Side-chain edits in a nanobody modelled against a DUF1858 domain

A binder at this site has to cover exposed hydrophobic side chains while accommodating the acidic groups that lie among them. The target was a DUF1858 domain-containing protein from Bacillota, and the site combined a helical surface with an adjoining loop. The binder was a nanobody (VHH) of 121 residues. All structures and binding effects described here were predicted by computation, and none was measured.

Target sequence: MTVTKQSVIGDVLDYNVDTAEFFFAIGMHCLGCPASRGETIEEACAVHGTDADELVAKINEFLAAKAAGKN

Starting nanobody: DVQLQESGGGSVQAGGSLTLSCTASGLIDDFNVMGWYRQAPGKERELIATIFRYIPPIYKDSVQGRFIITRDNTGDNTKSTVTLQMNRLKPEDTAVYYCNTINLIGGPETWGQGTRVTVSS

Co-folded model of the target and the binder:
């Protein structure tokens, strides 16, 4: 899975739950609730005042490392 | 069932250092990370440090640069020890410190009993 700013957080978590750490780090402390799961990465980053492009890059780097077996 | 045992609390003068330890026994679910909270008298419990599996630790601004959270797994995979090194302590750091398992997706959490830290001016 390649993540974008338009990706829905619940779908990212369902693909790989280890991504939860990245969302928690920007201030999302209730990732199991419907409001959080239904947000896009862009929307969540706007709410928390963080850079969506940077978060997407970090998540994609992590997922690529997982696919290569490095983690 | 996970159980947490805290140690290392005590009294110290301002500018001093203390090291808190928290040993987790039992299996910690993949959705859980470990963290330290503190509660000063008359205040709400606040999260001050979180240690993750994949990303660098996160600290509350008031302790950033002074506190260091680390994790050390023993050779026995049923135990994990998380340490909070507290440097340049201030009277404002006086509180009961709790370790806990933080559920990243909102599920159940486990708390330690608390260890008291007193910083005298």
């Amino acid at each position: 899975m390649t993540v974008t700013k338009q990706s829905v957080i619940g779908d990212v978590l369902d693909y790989n739950v280890d991504t939860a750490e990245f969302f928690f780090a920007i201030g999302m402390h209730c990732l199991g609730c419907p409001a959080s799961r239904g947000e896009t990465i862009e929307e969540a980053c706007a709410v928390h005042g963080t850079d969506a492009d940077e978060l997407v890059a970090k998540i994609n780097e992590f997922l690529a490392a997982k696919a290569a077996g490095k983690n | 069932d996970v159980q947490l045992q805290e140690s290392g609390g005590g009294s110290v003068q301002a500018g001093g250092s203390l090291t808190l330890s928290c040993t987790a026994s039992g299996l910690i679910d993949d959705f859980n990370v470990m963290g330290w909270y503190r509660q000063a008298p008359g205040k709400e419990r606040e999260l001050i440090a979180t240690i993750f599996r994949y990303i660098p630790p996160i600290y509350k601004d008031s302790v950033q640069g002074r506190f260091i959270i680390t994790r050390d797994n023993t050779g026995d995979n049923t135990k994990s020890t998380v340490t909070l090194q507290m440097n340049r302590l201030k009277p404002e750091d006086t509180a009961v410190y709790y370790c806990n398992t933080i559920n990243l997706i909102g599920g159940p959490e486990t708390w330690g009993q608390g260890t008291r830290v007193t910083v005298s001016s």

Residues are numbered sequentially along each chain, without an antibody numbering scheme. In the starting model, binder F31 in CDR1 rested on target V17. In CDR2, binder F52, Y54, I55 and I58 covered the target's helical surface, and the stretch from R53 to I55 made backbone hydrogen bonds to target E21. In CDR3, binder I102 and L104 met target F24, and binder I105 bonded through its backbone to target G32 in the loop. A script chose the edits, applying each set to the best design so far.

Trial 1 combined Y54L, L104M and G106S, and predicted binding was improved. In CDR2, L54 gave up the tyrosine's hydrogen bonds to target D18 and K66 but still lay against D18, E21 and F62. In CDR3, M104 kept the leucine's contacts with target A20, E21 and F24 and added backbone hydrogen bonds to C30 and L31, while S106 only grazed C30. Binder I105 also bonded to target L31, binder V33 reached target F24, and binder F52 reached target A25. The flexible methionine may have let CDR3 settle against the target loop, although no edit was tested alone. All three were carried forward.

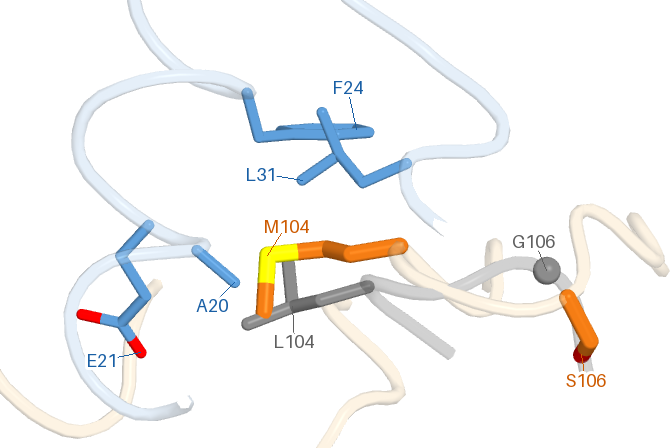
L104M and G106S near target A20, E21, F24 and L31, with old side chains in gray, new ones in orange and target residues in blue. Here and below, any dashes link polar atoms that lie close in one sampled model; a bond that most other predictions lack is treated as absent in the text.

Trial 2 made F31T, I55T and G107N, and the calculation strongly disfavored the result. The complex could not be modelled with confidence, so the new contacts are unknown. Polar threonines had replaced the hydrophobic groups facing target V17 and F22, which may have contributed. The edits were dropped.

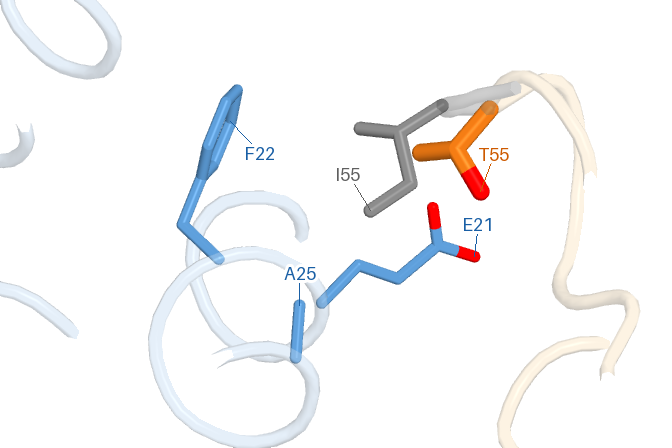
I55T beside target E21, F22 and A25, with the variant superimposed on the earlier design's pose.

In trial 3, G107L alone gave much lower predicted affinity and was discarded. The CDR3 glycine had only brushed target C30, whereas leucine lay against it, so the added contact did not explain the result. Glycine allows backbone conformations that other residues adopt poorly, and the loop may depend on that freedom or lack room for a side chain.

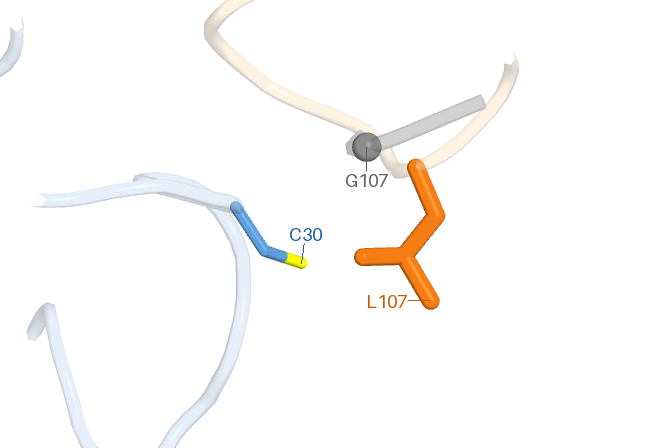
G107L next to target C30.

With L54H, I55L and M104L, the trial 4 variant was predicted to bind much more weakly. H54 hydrogen-bonded to target E21 but left D18 and F62. L55 moved from target E21 and F22 to F24, and L104 left A20 and E21 for the loop around H29. Binder R53 traded its backbone bond to target E21 for a salt bridge, and binder F52 and I58 lost target A25. The new polar contacts apparently did not compensate for the disturbed seating of CDR2, and the set was rejected.

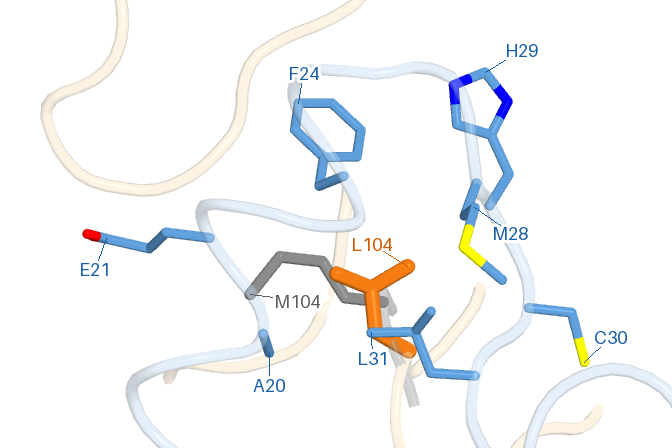
M104L among target A20, E21, F24 and loop residues M28 to L31.

Trial 5 introduced L54I, I55V and I105V, which reduced predicted binding. I54 kept the leucine's contacts and added target F22, and V55 had the same partners as isoleucine. In CDR3, V105 retained the backbone bond to target G32 but lost the one to L31. That loss, or the smaller hydrophobic surface of the valines, could account for the decline. None was retained.

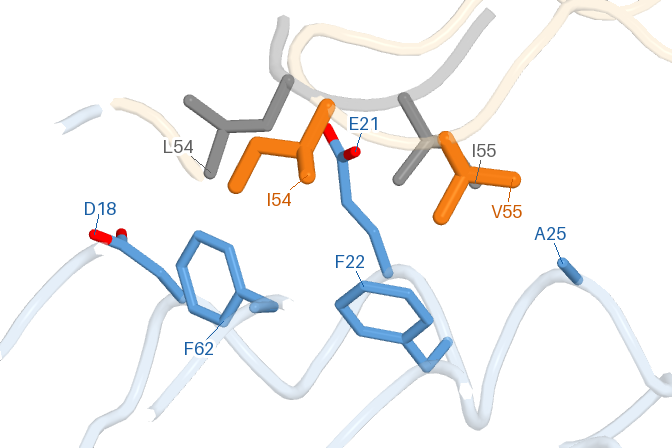
L54I and I55V facing target D18, E21, F22, A25 and F62.

The single edit of trial 6, L54R, was strongly disfavored by the calculation. Arginine might seem suited to target D18 and E21, yet it formed no lasting contact with the target. The nanobody moved, bringing its T50 against target F24 and H29, and binder R53 and I55 lost their backbone bonds to E21. A long, charged side chain probably suited the space beside target F62 poorly. Leucine stayed.

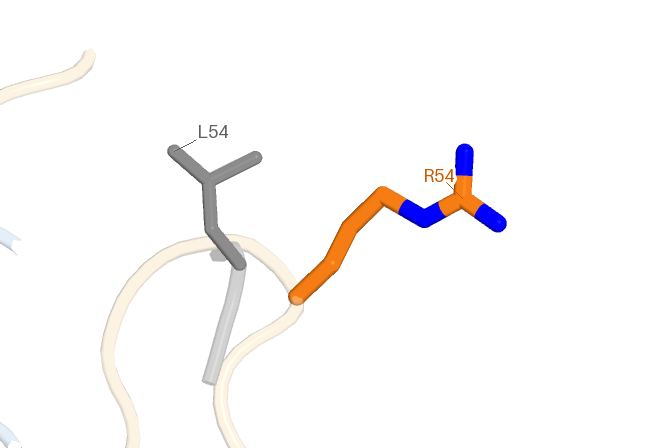
L54R, with the earlier binder superimposed on the new pose and no target residue near enough to be drawn.

Trial 7 paired F31A with F52L, and predicted affinity was lower. A31 no longer reached target V17, and L52 kept target E21 but lost F24 and A25. Both edits removed hydrophobic contact, so either could have been responsible, and neither was kept.

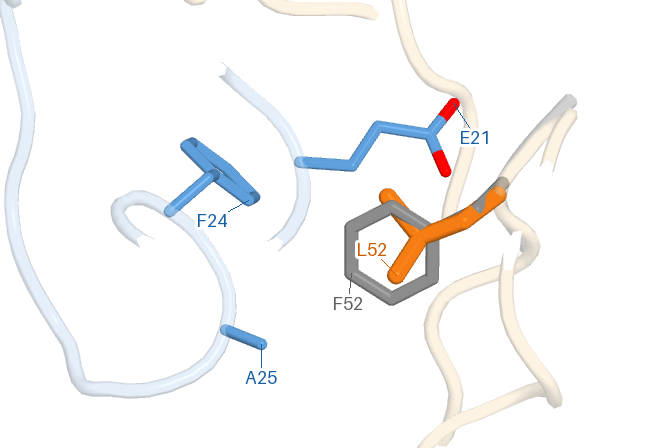
F52L near target E21, F24 and A25.

Trial 8 made F52W and S106W, and predicted binding was greatly reduced. W52 had the same target partners as phenylalanine, and W106 lay against target G32, where serine had only skimmed C30. Binder I58, however, lost target A25. The bulky indole rings may have crowded the interface, though the contacts gave little other explanation. The pair was dropped.

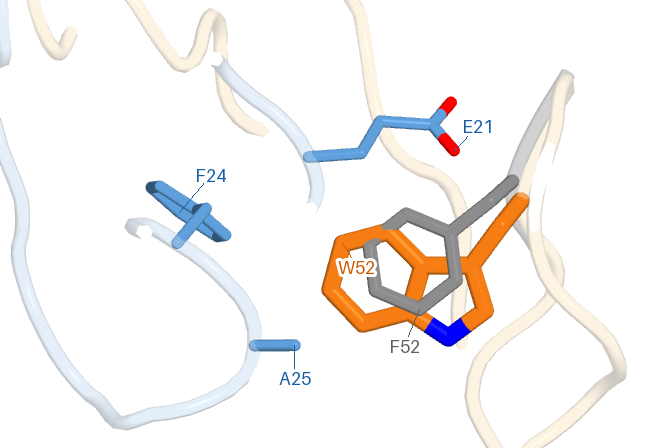
F52W against target E21, F24 and A25.

After I102E and P108A in trial 9, the nanobody was predicted to bind more tightly. In CDR3, E102 preserved the contact with target F24, and it also lay against target H29 and hydrogen-bonded to it. Glutamate can serve both roles, with its methylene groups against a ring and its carboxylate accepting a hydrogen bond. Binder M104 lost its backbone bond to target C30. Position 108 stayed clear of the target, but removing proline could have altered the loop, so the gain cannot be assigned to E102 alone. Both edits entered the best design so far.

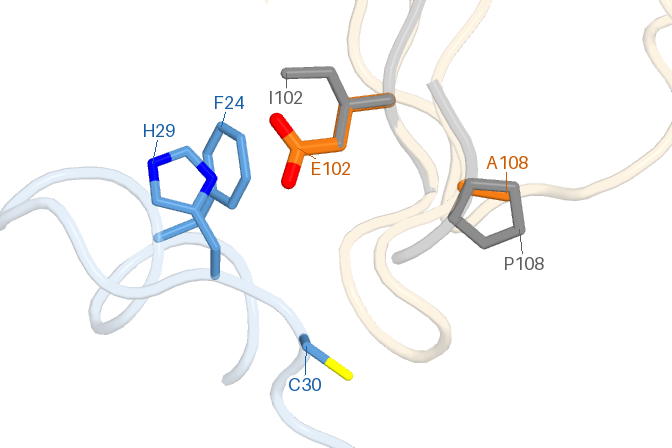
I102E and P108A, shown with target F24, H29 and C30.

Trial 10 combined F52I and I105T, and predicted affinity was far lower. No reliable binding orientation emerged. The edits removed the ring that spanned target E21, F24 and A25 and placed a polar side chain where the binder's backbone met target L31 and G32. Their effects could not be separated, and both were discarded.

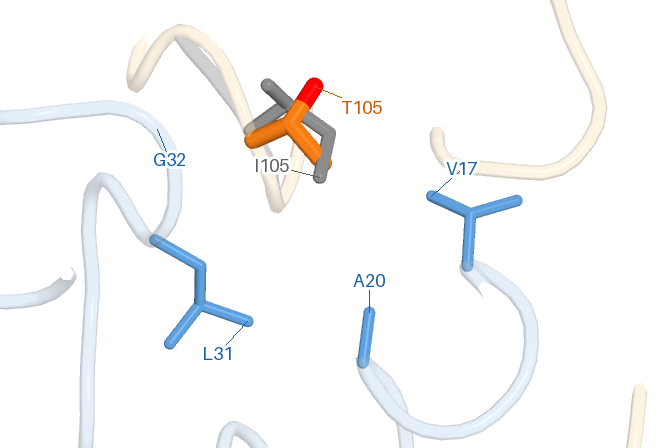
I105T near target V17, A20, L31 and G32.

In trial 11, I58M left predicted binding essentially unchanged. Methionine touched target A25 as isoleucine had, suggesting that this CDR2 position accepts hydrophobic side chains of differing shape. The best design so far kept I58.

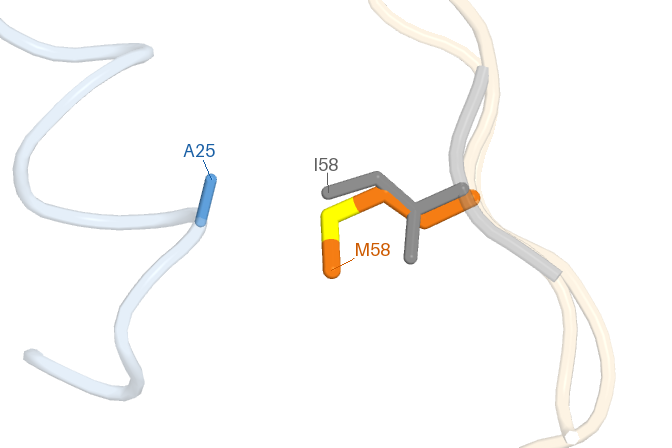
I58M beside target A25.

Trial 12 tested F31V alone, and the calculation favored it. Valine maintained the CDR1 contact with target V17, and binder I105 now reached V17 too. The smaller side chain may have made room for CDR3 while remaining large enough to touch the target, which alanine had not done. F31V was carried forward.

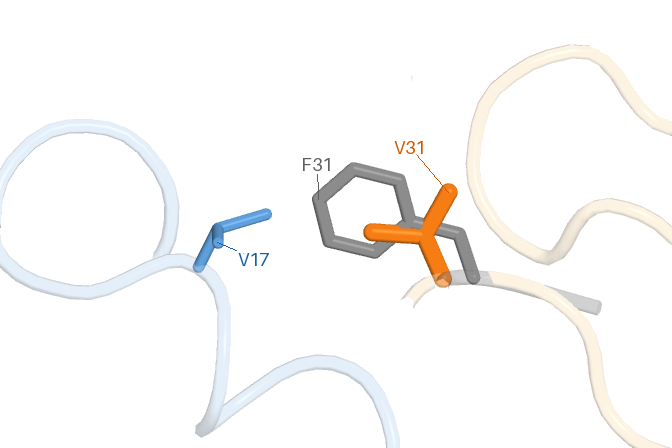
F31V next to target V17.

Trial 13 made I55L, E102I and N103D, and the variant was predicted to bind far more weakly. L55 kept the contacts with target E21 and F22, and position 103 had no persistent target partner before or after. The return to I102 preserved contact with target F24 but gave up H29. This was consistent with a useful role for glutamate, though the reshaped residue 55 or the new charge in CDR3 may also have mattered. The set was rejected.

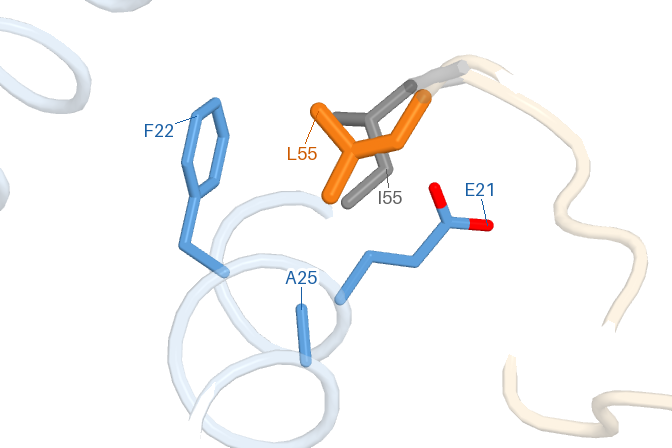
I55L facing target E21, F22 and A25.

F52I, L54V and G107T, in trial 14, sharply reduced predicted binding. I52 lost target A25, V54 lost target D18, and T107 lay against target C30, as leucine had. Binder I105 lost its backbone bond to target L31, and binder D30 came near the like charge of target D18. Thinner coverage of the helix, repulsion and the loss of glycine were all plausible causes. None of the edits was kept.

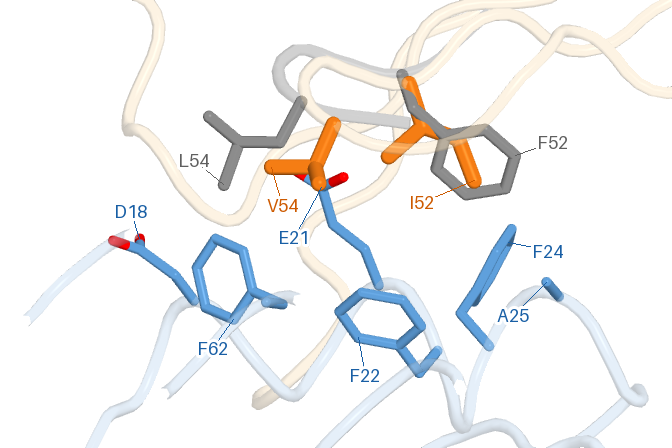
L54V and F52I near target D18, E21, F22, F24, A25 and F62.

Trial 15 placed aromatic residues through L54Y, M104F and S106Y, and the calculation strongly disfavored them. Y54 regained its hydrogen bond to target D18 and its contact with K66. F104 had the same partners as methionine, and Y106, like serine, scarcely met target C30. Elsewhere, binder R53 lost a salt bridge to target D18 that was present in the best design so far, and binder I105 lost target V17. The rings may have displaced their neighbors, and they were dropped.

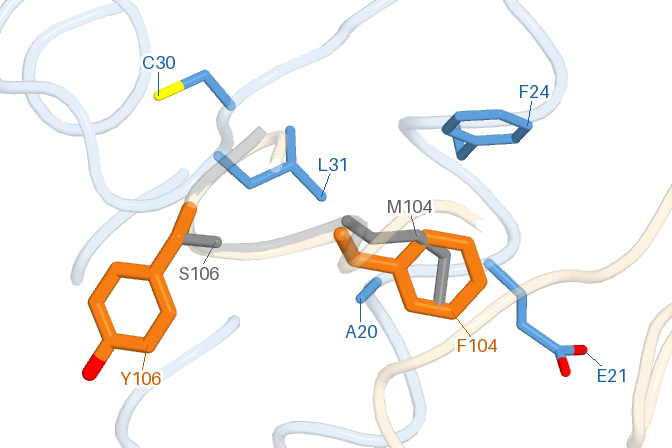
M104F and S106Y with target A20, E21, F24, C30 and L31.

For F52S and S106R in trial 16, predicted affinity was much lower. S52 hydrogen-bonded to target E21 but no longer covered F24 or A25, and R106 remained only marginally in touch with target C30. A small polar group probably could not replace the ring's hydrophobic contact, although arginine may have shared the blame. Neither was retained.

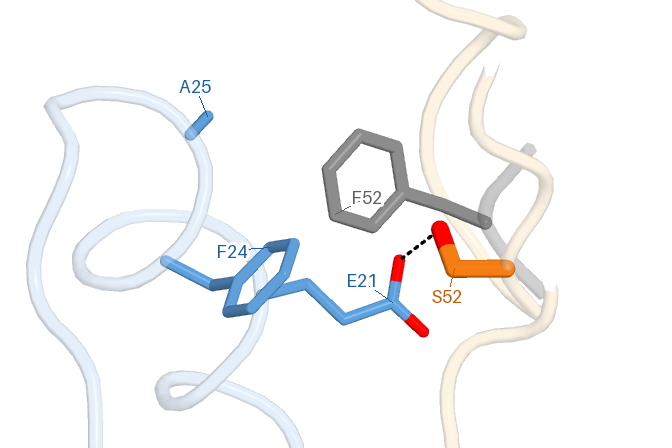
F52S near target E21, F24 and A25.

Trial 17 introduced F52D and I55H, and predicted binding was severely reduced. The model of the complex was too uncertain to assign contacts. In the earlier arrangement, aspartate would have put a negative charge beside target E21, and histidine a polar ring against target F22. Both were discarded.

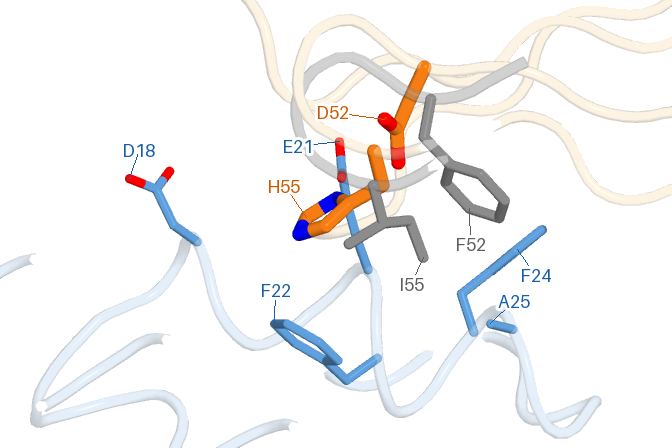
I55H and F52D near target D18, E21, F22, F24 and A25, with the variant superimposed on the earlier design's pose.

With F52Y and I55F, the trial 18 variant was predicted to bind much more weakly. Y52 kept all the target partners of phenylalanine, and F55 kept target E21 and F22 while adding A25. The contacts did not explain the loss, though a poorly accommodated hydroxyl or crowding between the rings was possible. The edits were not kept.

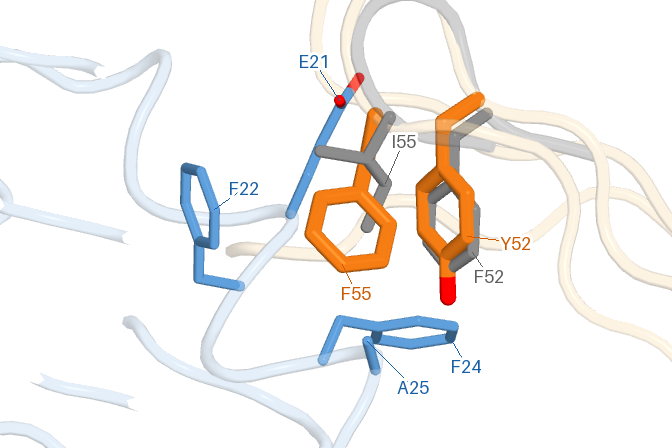
I55F and F52Y against target E21, F22, F24 and A25.

The best design overall came from trial 12 and carried F31V, Y54L, I102E, L104M, G106S and P108A. Its interface was modelled with confidence, and the calculation strongly favored it over the starting nanobody.

Final nanobody: DVQLQESGGGSVQAGGSLTLSCTASGLIDDVNVMGWYRQAPGKERELIATIFRLIPPIYKDSVQGRFIITRDNTGDNTKSTVTLQMNRLKPEDTAVYYCNTENMISGAETWGQGTRVTVSS

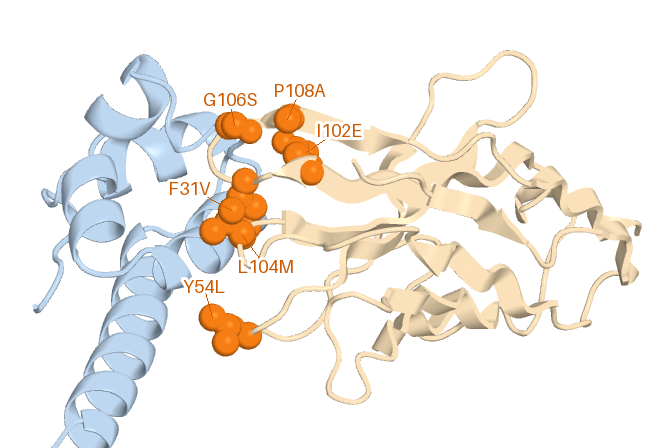
The final complex, with the target in pale blue, the binder in pale orange and side chains that differ from the start as orange spheres.

Against this target, the predictions favor a closely fitted, mostly hydrophobic CDR2. Binder F52 spans target E21, F24 and A25, binder L54 lies beside target F62, and binder I55 meets target F22, while position 58 accepts isoleucine or methionine against target A25. The target's acids are met by backbone hydrogen bonds from binder residues 53 to 55 to E21 and by a salt bridge from binder R53 to D18. In CDR1, valine at 31 is favored over phenylalanine against target V17. In CDR3, the favored arrangement has E102 reaching target F24 and H29, M104 on the helix, and the backbones of M104 and I105 bonded to the target loop at L31 and G32, with serine at 106 and glycine at 107.

Arginine at binder position 54 and leucine at 107 were each disfavored on their own. Every variant that replaced F52, I55 or I105, or put a large residue at 106, was also disfavored, but all of these carried other edits, so those preferences are less certain. Overall, the predictions favor preserving side-chain fit and backbone hydrogen bonds over adding bulk or placing polar groups on the hydrophobic face of the helix.